# Reading a minibinder interface, one side chain at a time

The target is a GCN5 family acetyltransferase from Gammaproteobacteria, possibly a single domain of it.

Target sequence: MKVHFFEDNQDVPLVLDVLRQLRPQYDRGALQAQITKQMAQGYQVVYVKSGDQVMGVAGFVVSEKLAWGKAIYVDDLVTAEQHRSKGVGECLIDWLKAYAKAQGCKQLHLDSGVQRFAAHKFYLREGFHIASHHFSMTEIK

Starting binder sequence: SQRARNQKYAALVGNVIDSISETIRYLKGLLAQDPGNRHLQRQVRNFQWTKRAAQKSLREVQAKLQ

The two are predicted to dock like this:
């Protein structure tokens, strides 16, 4: 399995379709436009490819924060449904850890919804710990 | 074992270097069509620095495998 940066090439529709499994509110065009906007502000996308198939995608930001110093925050992480249990998630997390080290980051962060029990088990096995509560106000009035 | 962990790390860093090398080639292609683009210039420079750091890490772990 090889990891690639998301770029303007023939893989674009395949990457977008895998991301849509996590973010089904977007069609391809809307998703591509949103990603392009975010990438102008530091968002980065990598994906796992094998042959002509995109198997998983990670979207992340390298940033500095008072609480963490220089760190990677993983905003989006998805394994394509037909490729689950093939080590794709582990491949992406391992790549991100090595990339973070090359970037001078000491920490790697993400949030996972409280209902995503299989994902939580995976992250704990990969060496993450539960660090804080996530609080949301989903409608500002 | 320590040797097995070092071998796994060397392979992983090699994959990261390959990913970065690929995107540097892509960005340089874009820069060739727009050579005054300071955003592209900074992106290429930043990836080149990250690649050098990864290459240093690779050399260090390869030395441990002697």
């Amino acid at each position: 399995m090889k990891v690639h940066f998301f770029e303007d090439n023939q893989d674009v529709p395949l990457v977008l379709d895998v991301l849509r499994q996590l973010r089904p509110q977007y069609d391809r065009g809307a998703l591509q436009a949103q990603i392009t906007k975010q990438m102008a502000q530091g968002y980065q996308v990598v994906y796992v490819k094998s042959g002509d198939q995109v198997m998983g995608v990670a979207g992340f930001v390298v940033s500095e924060k008072l609480a963490w110093g220089k760190a990677i925050y993983v905003d989006d992480l998805v394994t394509a449904e037909q490729h689950r249990s093939k080590g794709v998630g582990e491949c992406l997390i391992d790549w991100l850890k090595a990339y973070a080290k090359a970037q001078g980051c000491k920490q790697l962060h993400l949030d996972s919804g409280v209902q995503r029990f299989a994902a939580h088990k995976f992250y704990l096995r990969e060496g993450f710990h539960i660090a804080s509560h996530h609080f949301s106000m989903t409608e500002i009035k | 074992s320590q040797r097995a962990r070092n071998q796994k790390y060397a392979a992983l860093v090699g994959n990261v270097i390959d990913s970065i090398s690929e995107t540097i080639r892509y960005l340089k292609g874009l820069l060739a069509q727009d050579p005054g683009n300071r955003h592209l210039q900074r992106q290429v420079r930043n990836f080149q620095w990250t690649k050098r750091a990864a290459q240093k890490s690779l050399r260090e772990v390869q030395a441990k495998l002697q």

Nothing here was measured: every structure and outcome is a computed prediction.

## The helix 2 contact with the target's A102

The binder's A53, on helix 2, rests against the target's A102. Does A53F improve predicted binding? No, it makes it worse, so the starting binder remains the parent sequence, the best design so far and the basis of the next mutant. The phenylalanine reaches the target's K101 as well as A102, but a ring may fit here less comfortably than a methyl group.

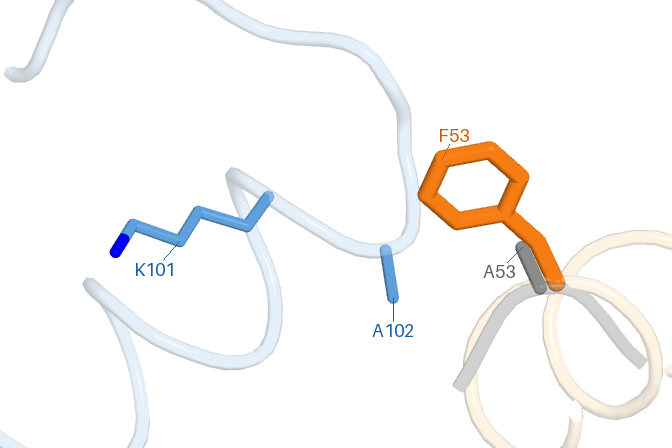
A53F, with the old side chain in gray, the new one in orange, and the target's K101 and A102 in blue. In every panel, a dashed line is a polar contact in that particular model; a bond that most other predictions lack is treated as absent in the text.

## Helix 1 and the target's N-terminal stretch

The binder's S19 hydrogen-bonds to the target's V3 backbone and to W95, while lying against F5 and W95. Which is predicted to bind more strongly, S19M or the parent sequence? The parent, by a wide margin. The mutant cannot be placed reliably on the target. Methionine is longer and has no hydroxyl, so it probably suits this snug, partly polar spot poorly.

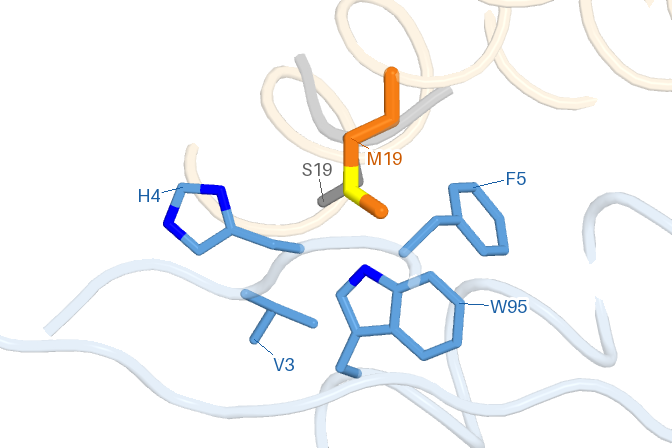
S19M beside the target's V3, H4, F5 and W95.

The binder's D18 only grazes the target's K2. With D18R, would the modelled complex be more or less stable? Much less stable, and no dependable binding position emerges. Charges act beyond direct contact, so replacing an acid with arginine may turn attraction to that lysine into repulsion.

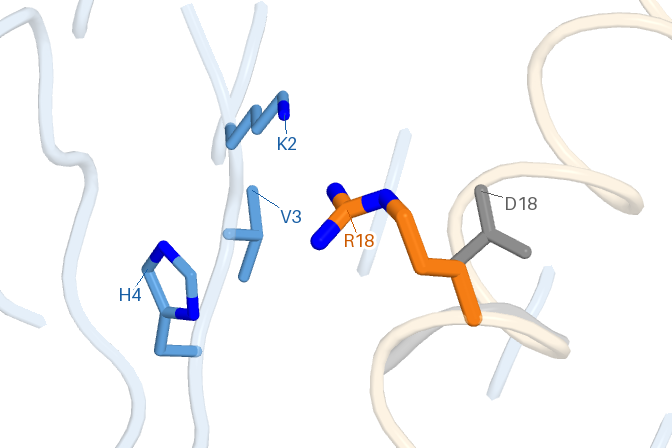
D18R near the target's K2, V3 and H4.

The binder's Y26 lies against the target's E7 and hydrogen-bonds to the backbone of D8. Does Y26T improve predicted binding? No, it makes it far worse, leaving the binder's placement uncertain. Threonine keeps a hydroxyl, but probably holds it too close to the helix to reach the target's loop.

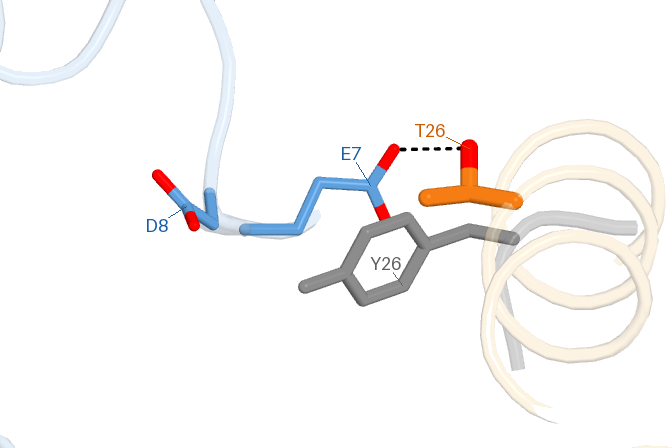
Y26T with the target's E7 and D8.

The binder's E22 touches the target's H4 and hydrogen-bonds to it. Between E22L and the parent sequence, which is expected to bind more strongly? The parent, by far, with no trustworthy arrangement found for the mutant. Leucine's side chain cannot hydrogen-bond, which suggests that this histidine needs a polar partner.

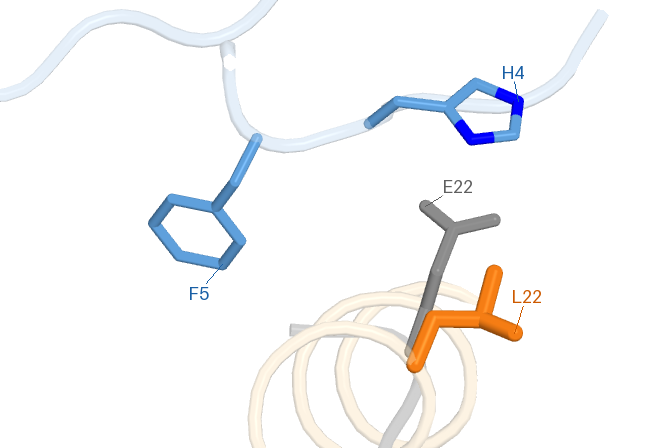
E22L alongside the target's H4 and F5.

Return to the binder's Y26, with its hold on the target's E7 and the D8 backbone. Would Y26L make the computed complex more or less stable? Far less stable, again without a well-defined placement. Neither a small hydroxyl-bearing residue nor a hydrophobic one replaces tyrosine, so the loop seems to need its combination of reach, flat surface and polar tip.

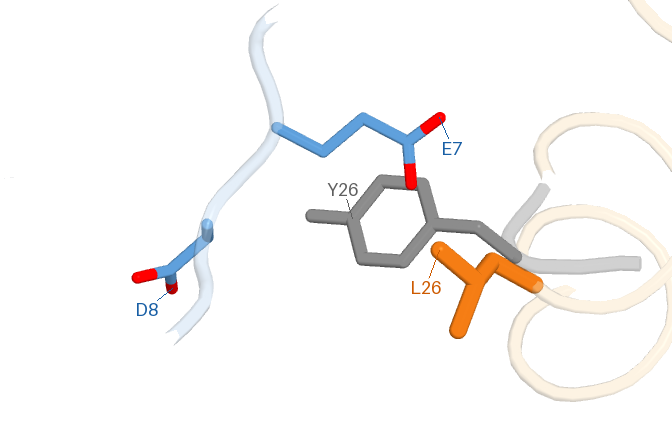
Y26L next to the target's E7 and D8.

## Around the target's helix from W95 to A102

The binder's A53 meets the target's A102, alanine against alanine. Does A53L improve predicted binding? No, it weakens it greatly. The leucine hardly reaches A102, and the binder's L12 loses contact with the target's A98. A larger side chain may shift the binder against the target's helix, though size alone does not explain why leucine fares worse than phenylalanine.

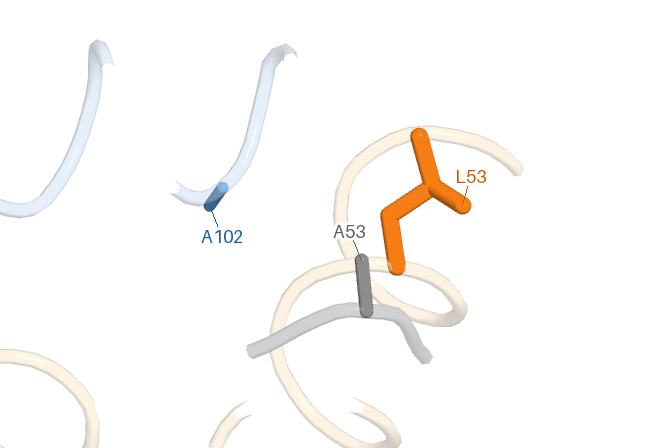
A53L and the target's A102.

The binder's V16 nestles among the target's W95, A98 and Y99. Set V16I against the parent sequence: which has the stronger predicted binding? The parent, by a large margin. The mutant yields no reliable contacts to explain so large an effect from one added carbon, though a tight local fit is one possibility.

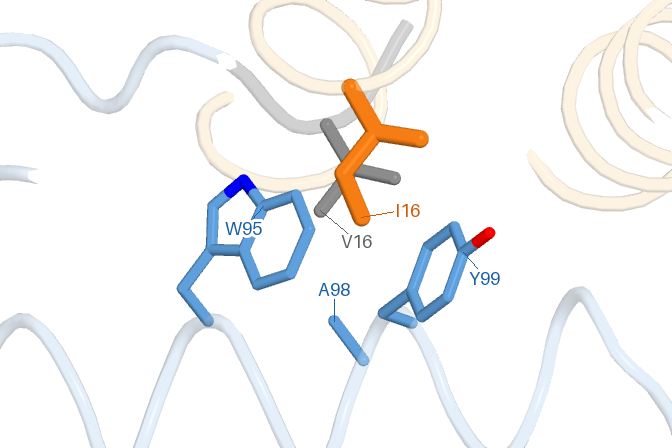
V16I among the target's W95, A98 and Y99.

The binder's I20 leans on the target's Y99. If I20G went in, would the modelled complex be more or less stable? Much less stable, with the binder's position unresolved. Glycine removes the hydrophobic side chain and tends to destabilize helices, and either effect could be responsible.

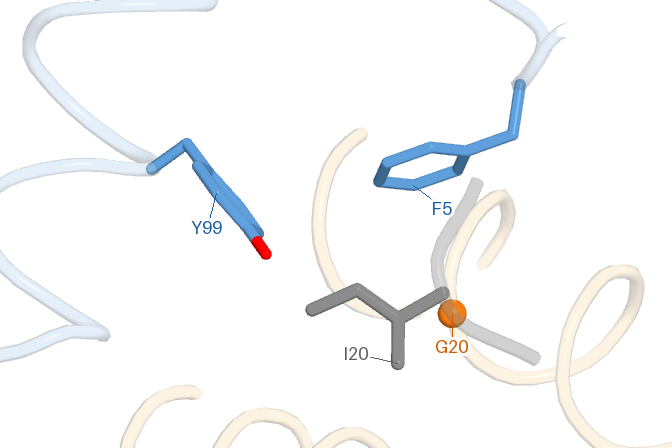
I20G laid onto the parent's pose, with the target's F5 and Y99.

The binder's S19 bridges the target's V3 backbone and W95 with hydrogen bonds and also touches F5. Does S19T improve predicted binding? No, it makes it far worse. Yet threonine keeps those interactions and adds packing against the target's V3 and H4. The contacts do not explain the loss, although the extra methyl may strain a space suited to serine.

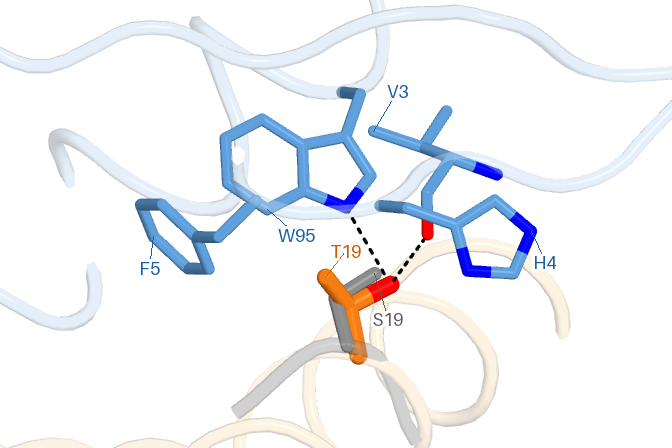
S19T with the target's V3, H4, F5 and W95.

The binder's S57, on helix 2, has no lasting contact with the target. Which is predicted to bind more strongly, S57M or the parent sequence? The mutant appears stronger and becomes the new parent. Methionine lies across the target's A98, K101 and A102, while the binder's V16 loses touch with A98. The long, flexible side chain probably spans a gap that serine cannot, covering alanine methyls and the hydrocarbon part of the lysine.

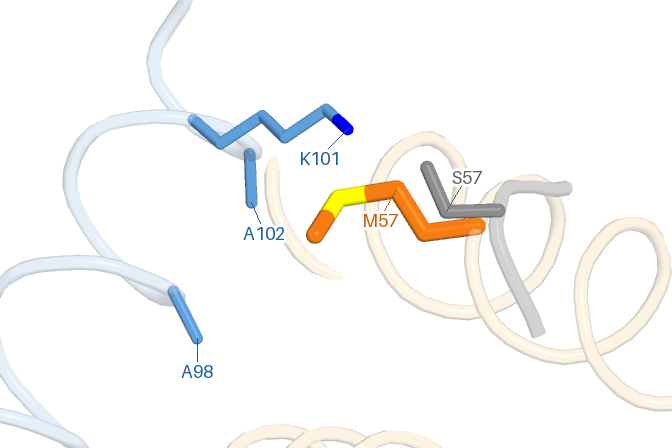
S57M beside the target's A98, K101 and A102.

## Facing the target's F5 and E7

The binder's T23 touches the target's F5 and hydrogen-bonds to E7. With T23R, would the computed complex be more or less stable? More stable, and the change joins S57M in the parent sequence. Arginine lies against both F5 and E7 and forms a salt bridge with E7. It likely suits this mixed patch by offering a hydrocarbon stem to the ring and a positive tip to the acid.

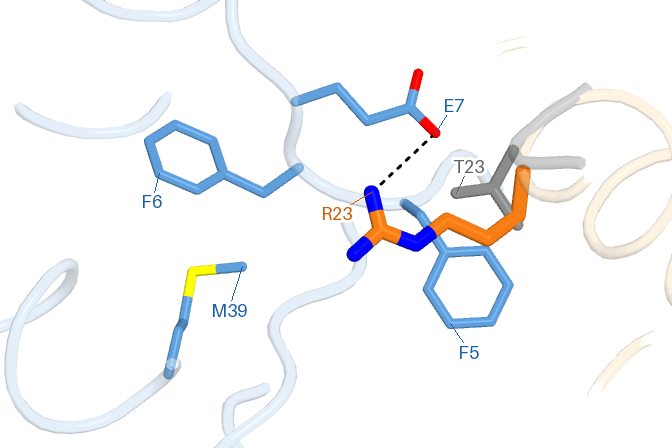
T23R near the target's F5, F6, E7 and M39.

The binder's R23 now contacts the target's F5 and pairs with E7. Does R23I improve predicted binding? No, it makes it worse, and arginine stays. Isoleucine retains only the F5 contact. Elsewhere, the binder's Y26 gains packing against the target's D8, and the binder's M57 loses the target's A98. The missing salt bridge is the likeliest cause, since isoleucine serves only the nonpolar part of the patch.

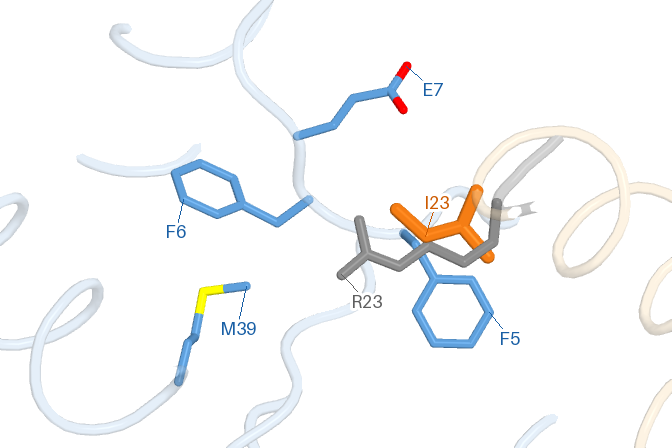
R23I with the target's F5, F6, E7 and M39.

## The surface around the target's Y99

The binder's T50 sits against the target's Y99, A102 and Q103 and hydrogen-bonds to Q103. Of T50V and the parent sequence, which is expected to bind more strongly? Neither: they look equivalent, so threonine is kept. The similarly shaped valine touches the same residues without the hydrogen bond, suggesting that shape matters more here than the hydroxyl.

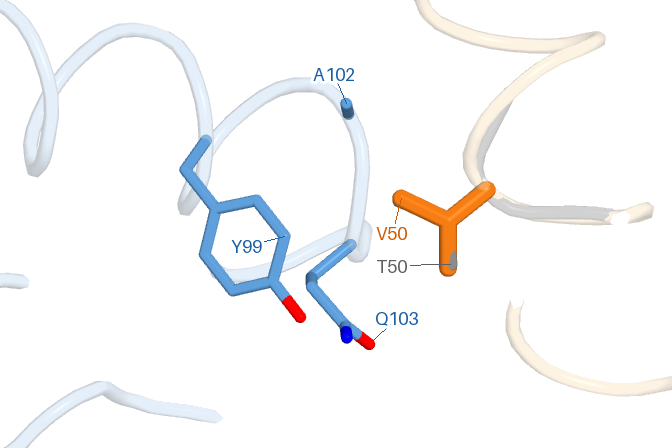
T50V alongside the target's Y99, A102 and Q103.

In the current parent, the binder's V16 touches the target's W95 and Y99. Would V16L leave the modelled complex more or less stable? About equally stable, and valine stays. Leucine keeps those contacts and adds the target's A98, while the binder's F47 picks up the target's Y99. Leucine branches farther from the backbone than isoleucine and may fit its extra carbon more easily, but the two changes are made in different parents, so the comparison is loose.

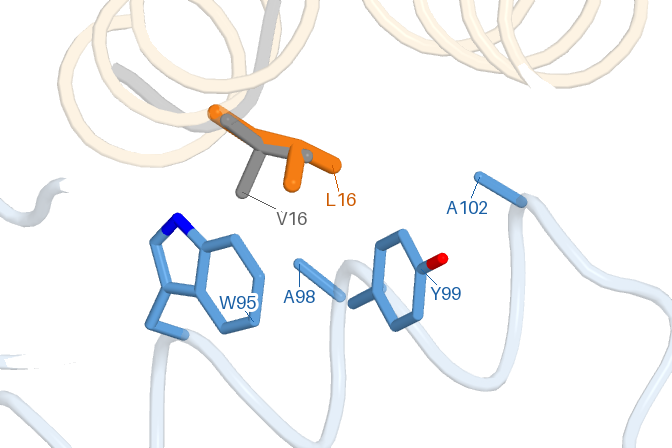
V16L among the target's W95, A98, Y99 and A102.

The binder's S19 still sits against the target's F5 and W95, hydrogen-bonded to W95 and the V3 backbone. Does S19F improve predicted binding? No, it makes it far worse. The ring contacts the target's F5, V46, W95 and Y99, but serine's hydrogen bonds are gone. The binder's E22 also loses its hydrogen bond to the target's H4, and the binder's R23 and F47 lose packing against the target's E7 and F5, respectively. The added bulk probably displaces the binder, consistent with the poor showing of methionine and threonine here.

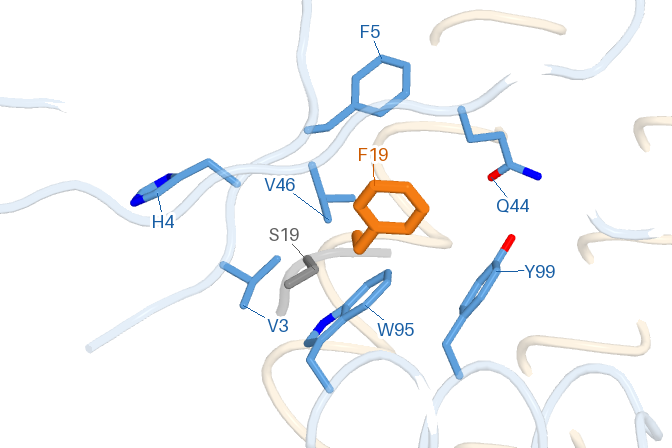
S19F with the target's V3, H4, F5, Q44, V46, W95 and Y99.

## The whole interface

The best design carries T23R and S57M. It is predicted to bind far better than the starting binder, and its interface is modelled with confidence.

Final binder sequence: SQRARNQKYAALVGNVIDSISERIRYLKGLLAQDPGNRHLQRQVRNFQWTKRAAQKMLREVQAKLQ

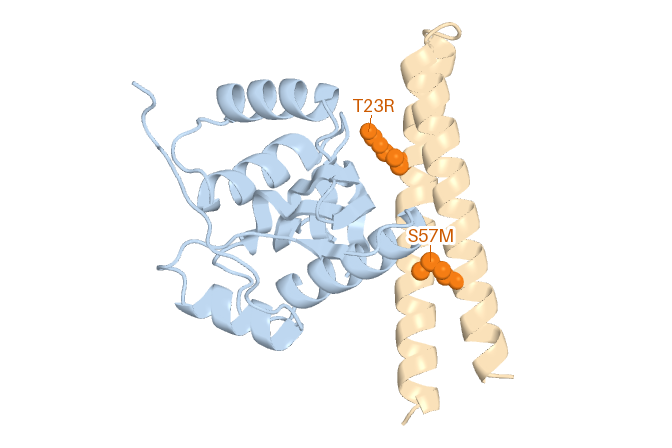
The final complex, with the target in pale blue, the binder in pale orange, and the side chains changed by T23R and S57M as orange spheres.

Along the target's N-terminal stretch, the predictions favor closely matched polar side chains on helix 1. Binder position 19 prefers serine, which links the target's V3 backbone and W95; every larger replacement tried does much worse. Acids suit binder positions 18 and 22: in the final model, D18 forms a salt bridge with the target's K2, and E22 hydrogen-bonds to the target's H4. Arginine at binder position 23 serves the target's F5 and E7 together, and tyrosine at 26 reaches the loop at E7 and D8.

Against the target's helix, the predictions favor largely nonpolar packing of the appropriate size. On the binder, that means valine or leucine at 16, isoleucine at 20, threonine or valine at 50, a small alanine at 53 and a long methionine at 57. The binder's L12 and F47 also contact the target, but their preferences are untested.

The predictions argue against added bulk at binder positions 19 and 53, arginine at 18, isoleucine at 16, glycine at 20, and giving up the polar interactions at 22, 23 and 26. Touching more of the target is not enough by itself: the favored side chains appear to fit the available space and match the chemistry facing them.